Fitting a minibinder to a RelE/ParE family toxin

A lysine stands on a strand of the target, offering a greasy stem and a positively charged tip, with hydrophobic side chains and acids nearby. The target is a type II toxin-antitoxin system RelE/ParE family toxin from Cytophagales, possibly one domain of it, and the binder has 70 residues. All structures and binding outcomes here are computed, not measured in a laboratory.

Target sequence: MEQPENVYVVKWSNDAKHELKSIFNYIKQDSLQNAKLVKNRILETSRSLRTMPERYEVYEPMRNIPGNYRVKEISSYLLIYDITASEVHIVKIMHVREQK

Starting binder: MSKRKIYKNGASLFLYAVYQLVKQGKYKEAKELVKEIKEFFKNEGLSEKEIKKLFKEVMKPSGYEVLSKL

Modelled complex:
Amino acid sequence: MEQPENVYVVKWSNDAKHELKSIFNYIKQDSLQNAKLVKNRILETSRSLRTMPERYEVYEPMRNIPGNYRVKEISSYLLIYDITASEVHIVKIMHVREQK
Amino acid sequence: MSKRKIYKNGASLFLYAVYQLVKQGKYKEAKELVKEIKEFFKNEGLSEKEIKKLFKEVMKPSGYEVLSKL
Repeated sequence: MEQPENVYVVKWSNDAKHELKSIFNYIKQDSLQNAKLVKNRILETSRSLRTMPERYEVYEPMRNIPGNYRVKEISSYLLIYDITASEVHIVKIMHVREQK
Repeated sequence: MSKRKIYKNGASLFLYAVYQLVKQGKYKEAKELVKEIKEFFKNEGLSEKEIKKLFKEVMKPSGYEVLSKL
């Protein structure tokens, strides 16, 4: 193939791990089933970034900042990640109203 | 009050970028980025003292060492 699929190692920052746990616990107060659904959607999206991670939009607040920052909205939460040569770093998860 | 969380989220993202530059040995670029981050928060209305406090709140111990060199 002229454009082989590259496989990236997906790594989570400690901040992103804690944010996911906090999001799960927040939603669980209303619905355990919905908390599991949202958590699984975020995790599935994260795993999918092993290939073609540039398919999602540039994270505009970081456009001029060194790195390659992308964002995907999942159930009103923003998954923000950085694409390097061989790794995708999950840097932050925040609610859409908390973006800066 | 609500702006504090927004500023902390922004600072942590910007400082992640600084840490990546330092890991790559790009100290000049890291120093320039710190200057740009401080200017951004000044334009948001934060004093130098408030910016310093903000960085301390989101910094890890290794981040403090990096910033002290810049």

The binder meets the target mainly through its first helix. Every change below is made to the binder, and each candidate is built from and compared with the current lead, initially the starting design.

Is changing alanine 17 to aspartate and leucine 33 to methionine likely to harm binding? Yes, likely severely, and the candidate is dropped. In the lead, first-helix Ala17 grazes the target's Ile65, Pro66 and Tyr69, while second-helix Leu33 rests on the same Ile65 and Pro66. The candidate has no reliable pose. A charge may be costly beside this nonpolar patch, though the methionine could contribute.

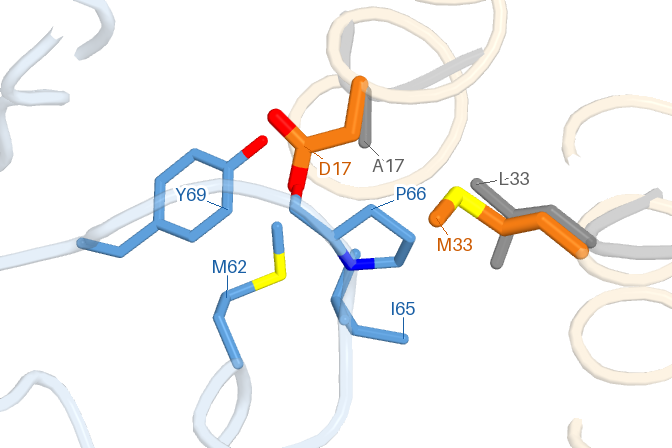
Alanine 17 to aspartate and leucine 33 to methionine, overlaid on the earlier pose near target Ile65, Pro66 and Tyr69, with old side chains gray, new ones orange and target residues blue. Each close-up shows one of several predicted models, with close polar atoms joined by dashes; the text counts only contacts that most of the models share.

What happens to binding with leucine 13 to tyrosine and phenylalanine 14 to isoleucine? It likely falls sharply. Both sit in the first helix, Leu13 nestling among the target's Met62, Ile80, Val91 and Lys92, and Phe14 covering its Met62 and Ile65. No dependable complex emerges. Tyrosine may crowd the first site, and isoleucine may cover less of the second.

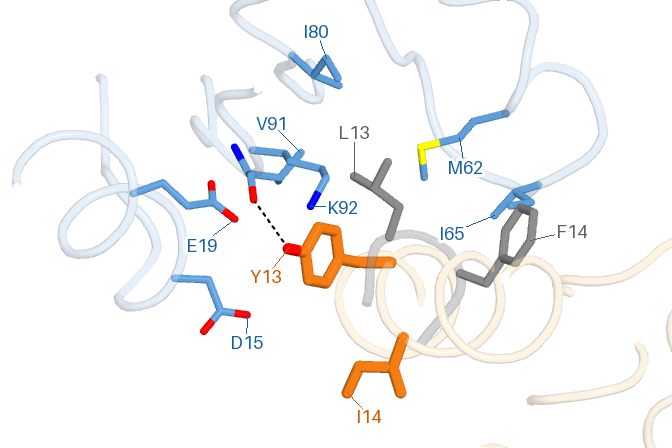
Leucine 13 to tyrosine and phenylalanine 14 to isoleucine near target Met62, Ile65, Ile80 and Val91.

Does changing serine 12 to aspartate and lysine 60 to serine reduce predicted affinity? Yes, greatly. The binder's Ser12 hydrogen bonds to the target's Lys92, whereas its third-helix Lys60 has no lasting contact. Aspartate looks like a natural partner for lysine, yet the candidate finds no convincing placement. The original contacts do not explain why.

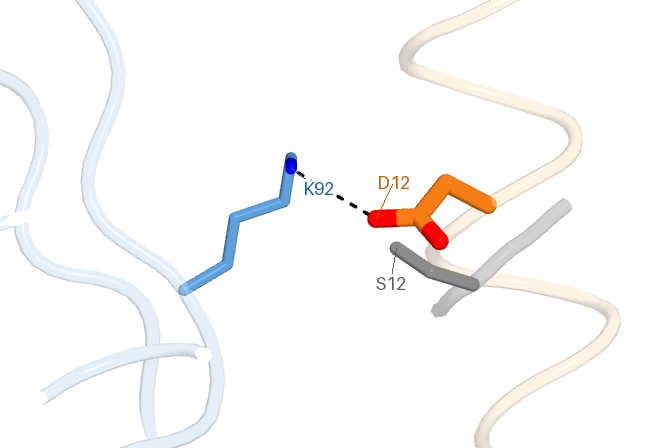
Serine 12 to aspartate beside target Lys92.

Is changing lysine 5 to aspartate and isoleucine 6 to leucine likely to harm binding? Yes, it likely does. Near the start of the first helix, Lys5 forms a salt bridge with the target's Glu98, and Asp5 loses that contact. Leu6 lies against the target's Glu98 and Lys100 just as Ile6 does, and the binder's Met1 now touches Glu98 too. The lost charge pair is the more plausible cause.

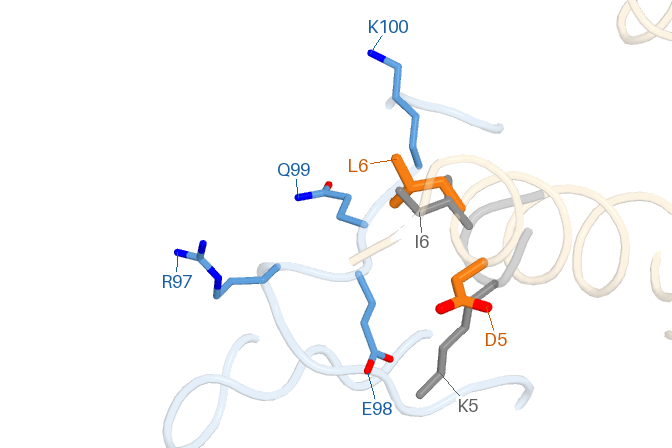
Lysine 5 to aspartate and isoleucine 6 to leucine near target Glu98 and Lys100.

What happens to binding with asparagine 9 to glutamine and serine 12 to aspartate? It likely drops steeply, and the pose becomes uncertain. First-helix Asn9 lies on the target's Lys92 and Met94 and hydrogen bonds to the backbone of its Glu98, a geometry that longer glutamine may miss. However, both candidates carrying Asp12 fare badly, which casts suspicion on the aspartate and leaves glutamine's effect unknown.

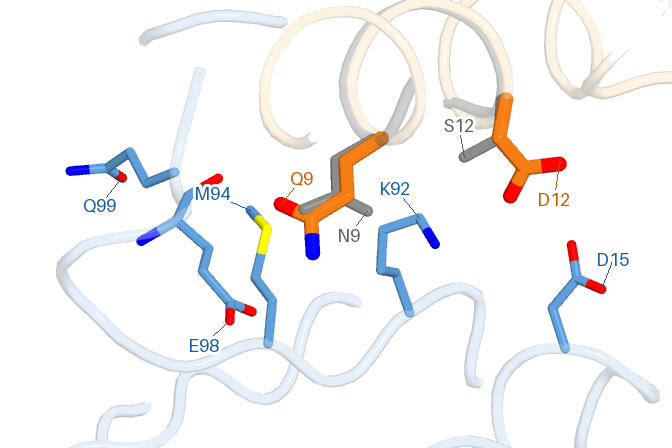
Asparagine 9 to glutamine and serine 12 to aspartate, overlaid on the earlier pose near target Lys92, Met94 and Glu98.

Does changing lysine 5 to glutamate and glutamine 20 to histidine reduce predicted affinity? Yes, by a wide margin, with no trustworthy pose. The binder again loses the positive partner of the target's Glu98 and presents an acid instead, suggesting repulsion. Farther along the first helix, Gln20 only brushes the target's His89, but its replacement may share responsibility.

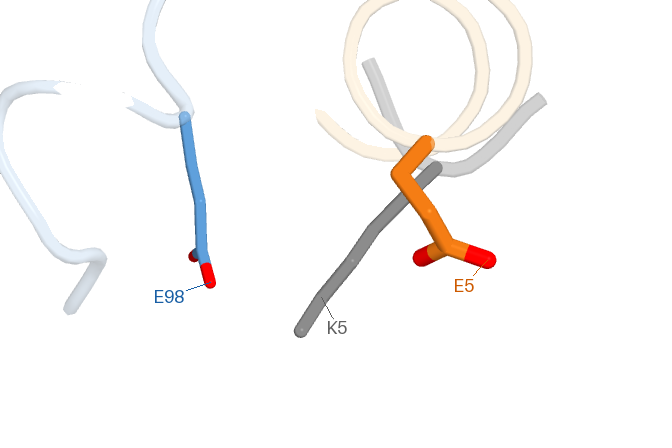
Lysine 5 to glutamate beside target Glu98.

Is changing isoleucine 6 to arginine and proline 61 to glutamate likely to harm binding? No, it is likely beneficial, and this candidate becomes the current lead. The binder's Arg6 keeps contact with the target's Lys100 but leaves its Glu98. In the third helix, Glu61 skims the target's Asp15, where proline made no regular contact, and neighboring Ser62 gains a hydrogen bond to that aspartate. Neither new charge forms a salt bridge with the target. Removing proline may let the helix settle so that the serine can reach, though neither change is tested alone.

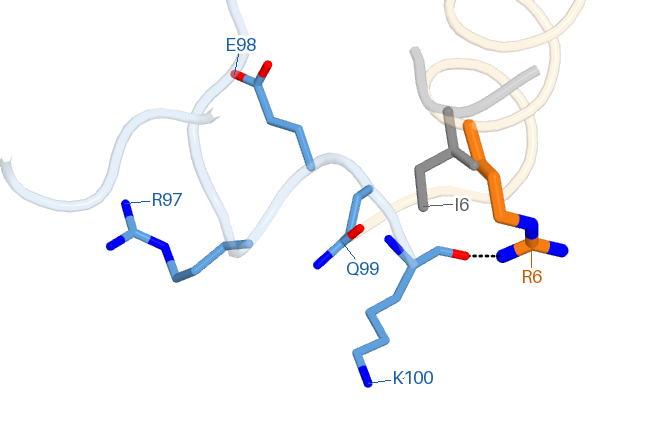
Isoleucine 6 to arginine near target Glu98 and Lys100.

What happens to binding with leucine 13 to methionine and serine 62 to arginine? It likely goes down a long way. The binder's Met13 keeps the target's Met62, Ile80 and Lys92 but trades Val91 for Tyr59. Its Arg62 replaces the serine's hydrogen bond with a salt bridge to the target's Asp15, while also approaching the target's positive Lys92. Repulsion there, an altered hydrophobic fit, or both may outweigh the new bridge.

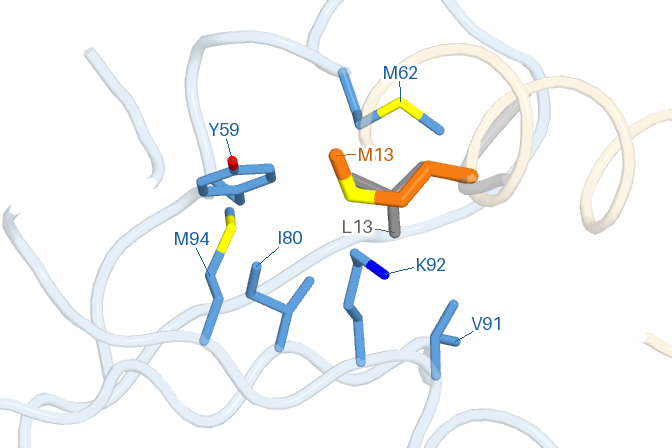
Leucine 13 to methionine among target Tyr59, Met62, Ile80, Val91 and Lys92.

Does changing serine 12 to glycine and tyrosine 16 to leucine reduce predicted affinity? Yes, drastically, leaving no credible pose. First-helix Tyr16 lies against the target's Tyr69, Asp82, His89 and Val91, hydrogen bonding to Asp82 and His89. Leucine cannot make those bonds. Glycine also removes the hydroxyl that meets the target's Lys92 and may loosen the helix.

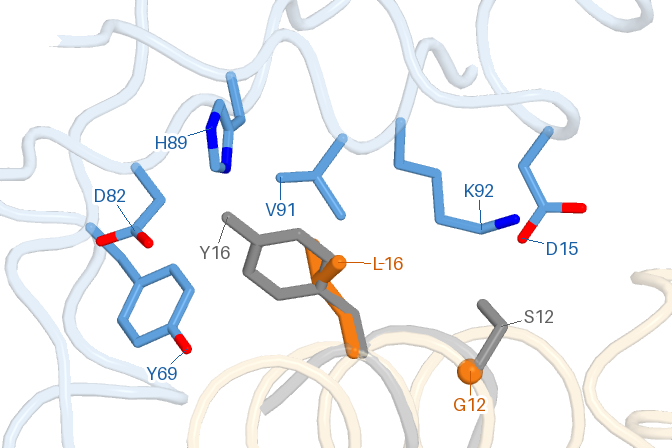
Serine 12 to glycine and tyrosine 16 to leucine, overlaid on the earlier pose near target Asp82, His89 and Lys92.

Is changing phenylalanine 14 to valine and alanine 17 to tyrosine likely to harm binding? Yes, likely a great deal, and the binder cannot be placed with confidence. Valine probably reaches less of the target's Met62 and Ile65 than the ring does, while tyrosine may not fit where alanine sits beside the target's Ile65, Pro66 and Tyr69.

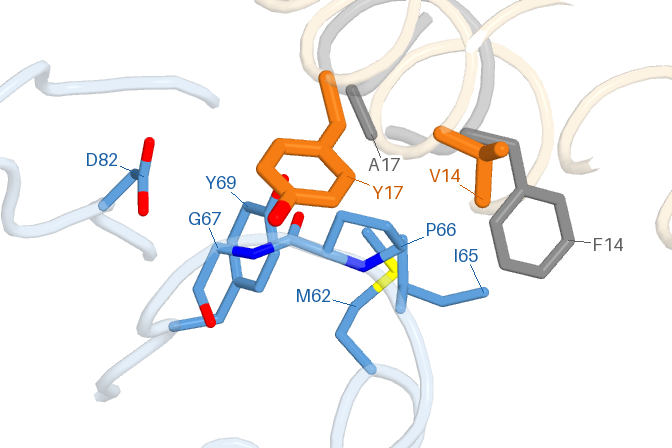
Phenylalanine 14 to valine and alanine 17 to tyrosine, overlaid on the earlier pose near target Met62, Ile65, Pro66 and Tyr69.

What happens to binding with leucine 13 to phenylalanine and phenylalanine 14 to histidine? It likely declines heavily. The binder's Phe13 retains leucine's partners and adds the target's Tyr59 and Met94, but its His14 holds only the target's Ile65, losing Met62. Wider contact need not mean better fit: the larger ring may displace the helix, or polar histidine may cover the hydrophobic surface poorly.

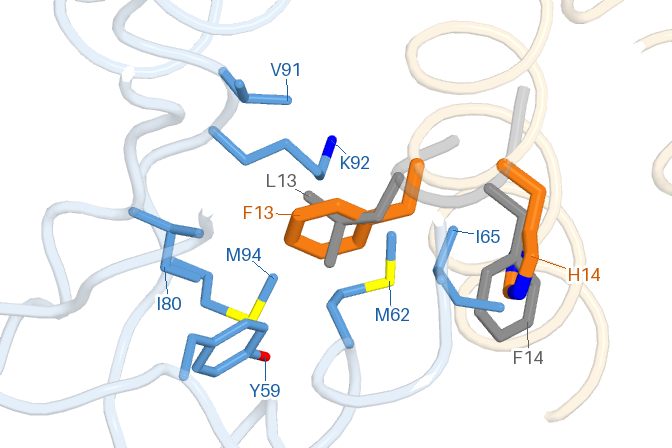
Leucine 13 to phenylalanine and phenylalanine 14 to histidine near target Tyr59, Met62, Ile65 and Met94.

Does changing leucine 13 to aspartate and alanine 17 to serine reduce predicted affinity? Yes, very substantially, and no reliable arrangement appears. Burying an acid among the target's Met62, Ile80 and Val91 would strip away its water, probably at a cost that the target's Lys92 cannot repay. Serine adds polarity beside the target's Ile65 and Pro66 as well.

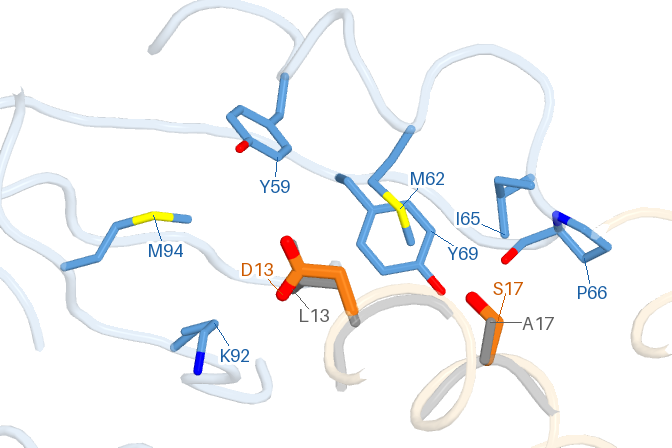
Leucine 13 to aspartate and alanine 17 to serine, overlaid on the earlier pose near target Met62, Ile65, Pro66 and Lys92.

Is changing leucine 15 to methionine and leucine 46 to methionine likely to harm binding? No, it is likely neutral, and the lead stays. Position 15 in the first helix and position 46 in a loop have no persistent target contact before or after, which fits the small effect of these conservative swaps.

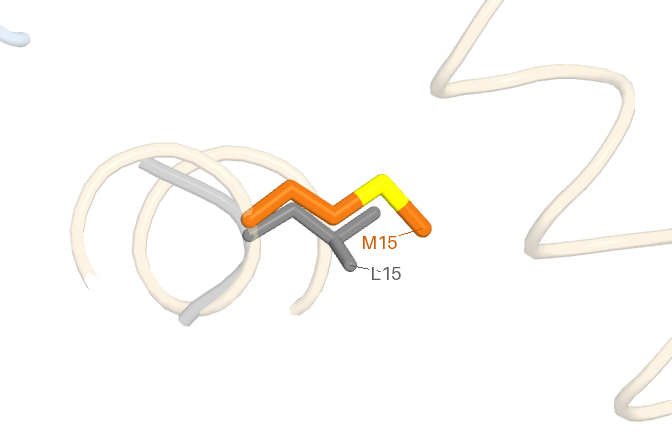
Leucine 15 to methionine, with no target residue near enough to be drawn.

What happens to binding with leucine 13 to methionine and serine 62 to alanine? It likely goes down. The binder's Met13 again exchanges the target's Val91 for Tyr59, while its Ala62 merely grazes the target's Asn14 and Asp15, without a hydrogen bond. The earlier Met13 candidate differs only in having Arg62 and fares worse still, so in this background alanine is preferred to arginine. Methionine's own cost remains unresolved.

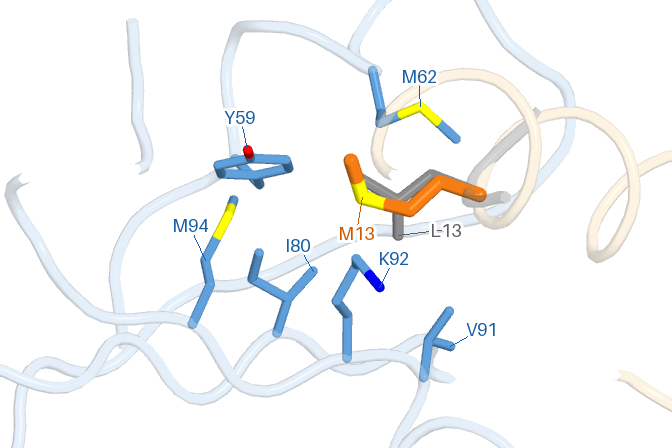
Leucine 13 to methionine near target Tyr59, Met62, Ile80 and Val91.

Does changing tyrosine 16 to asparagine and leucine 21 to tryptophan reduce predicted affinity? Yes, severely, and the pose is in doubt. Asparagine is polar but probably too short to reproduce tyrosine's bonds to the target's Asp82 and His89. First-helix Leu21 leans on the target's Pro66, where tryptophan may be too bulky.

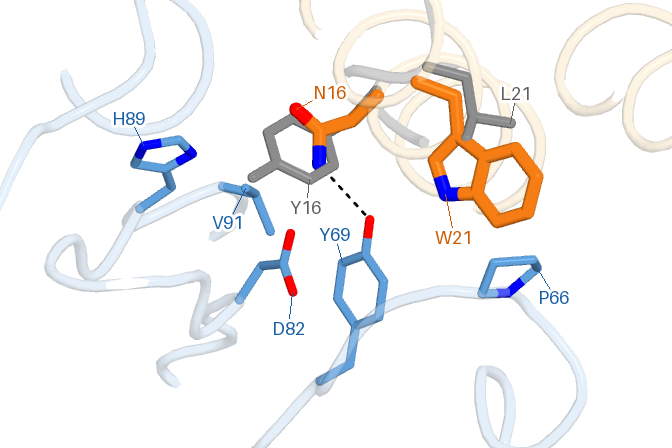
Tyrosine 16 to asparagine and leucine 21 to tryptophan near target Pro66, Asp82 and His89.

Is changing glycine 10 to glutamine and glutamine 20 to methionine likely to harm binding? No, it likely helps, and this candidate becomes the current lead. The binder's Met20 settles against the target's His89, which glutamine only brushed; a flexible nonpolar chain can lie well along a ring. Position 10 stays clear of the target, but replacing glycine may steady the first helix. Either change could supply the gain.

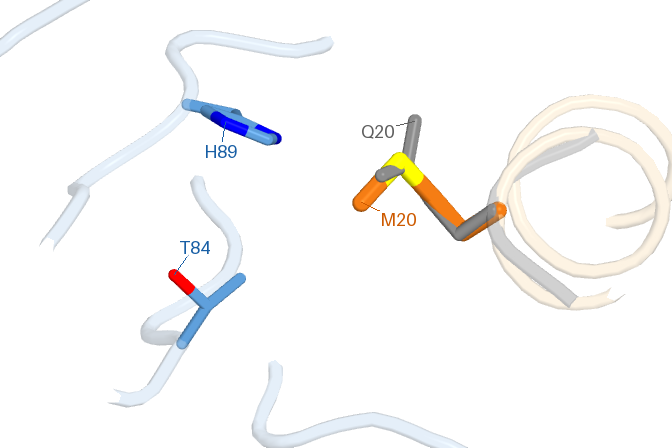
Glutamine 20 to methionine near target Thr84 and His89.

What happens to binding with phenylalanine 14 to arginine and tyrosine 16 to glutamine? It likely plunges. The binder's Arg14 still lies on the target's Met62 and Ile65 and adds a hydrogen bond to the backbone of the target's Pro61. Its Gln16 touches the target's Val91 and hydrogen bonds to Tyr69, but loses Asp82 and His89. The new bonds apparently cannot replace what the aromatic side chains provide.

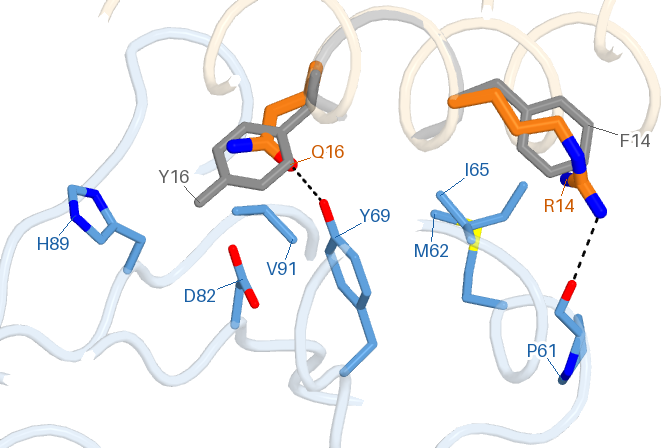
Phenylalanine 14 to arginine and tyrosine 16 to glutamine near target Pro61, Met62, Tyr69, Asp82 and His89.

The best design carries isoleucine 6 to arginine, glycine 10 to glutamine, glutamine 20 to methionine and proline 61 to glutamate. Its predicted binding is far better than the start's, with a confidently modelled interface.

Final binder: MSKRKRYKNQASLFLYAVYMLVKQGKYKEAKELVKEIKEFFKNEGLSEKEIKKLFKEVMKESGYEVLSKL

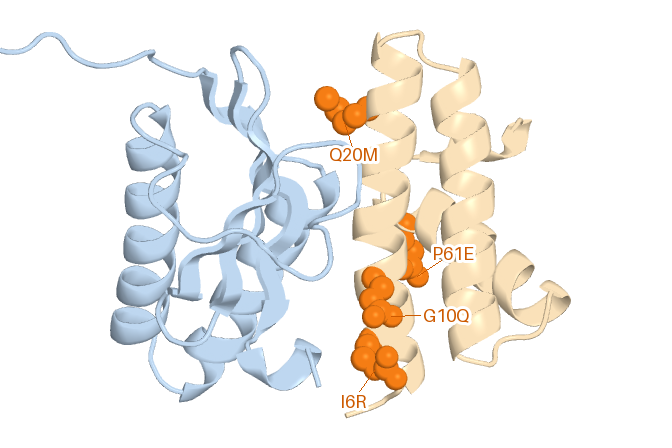
The final complex, with the target pale blue, the binder pale orange and side chains differing from the start as orange spheres.

The predictions favor a helix with a hydrophobic center, although paired changes make each preference an inference. The binder's Leu13 suits the target's Met62, Ile80, Val91 and Lys92, and its Phe14 covers the target's Met62 and Ile65. Its Tyr16 supplies both a ring and a hydroxyl for the target's Asp82 and His89. Around these, the favored binder keeps a small Ala17, leucines at 21 and 33 against the target's Pro66, and nonpolar Met20 on the target's His89.

At the edges, the predictions favor binder Lys5 opposite the target's Glu98, Asn9 and Ser12 beside the target's Lys92, and Ser62 bonded to the target's Asp15. Replacing the binder's helical Gly10 and Pro61 accompanies gains, as does Arg6, though the final model shows no steady contact for that arginine. The predictions argue against acids at binder positions 5, 12, 13 and 17, arginine at 62, and giving up leucine 13 or the aromatic residues at 14 and 16, even when the replacement offers new contacts.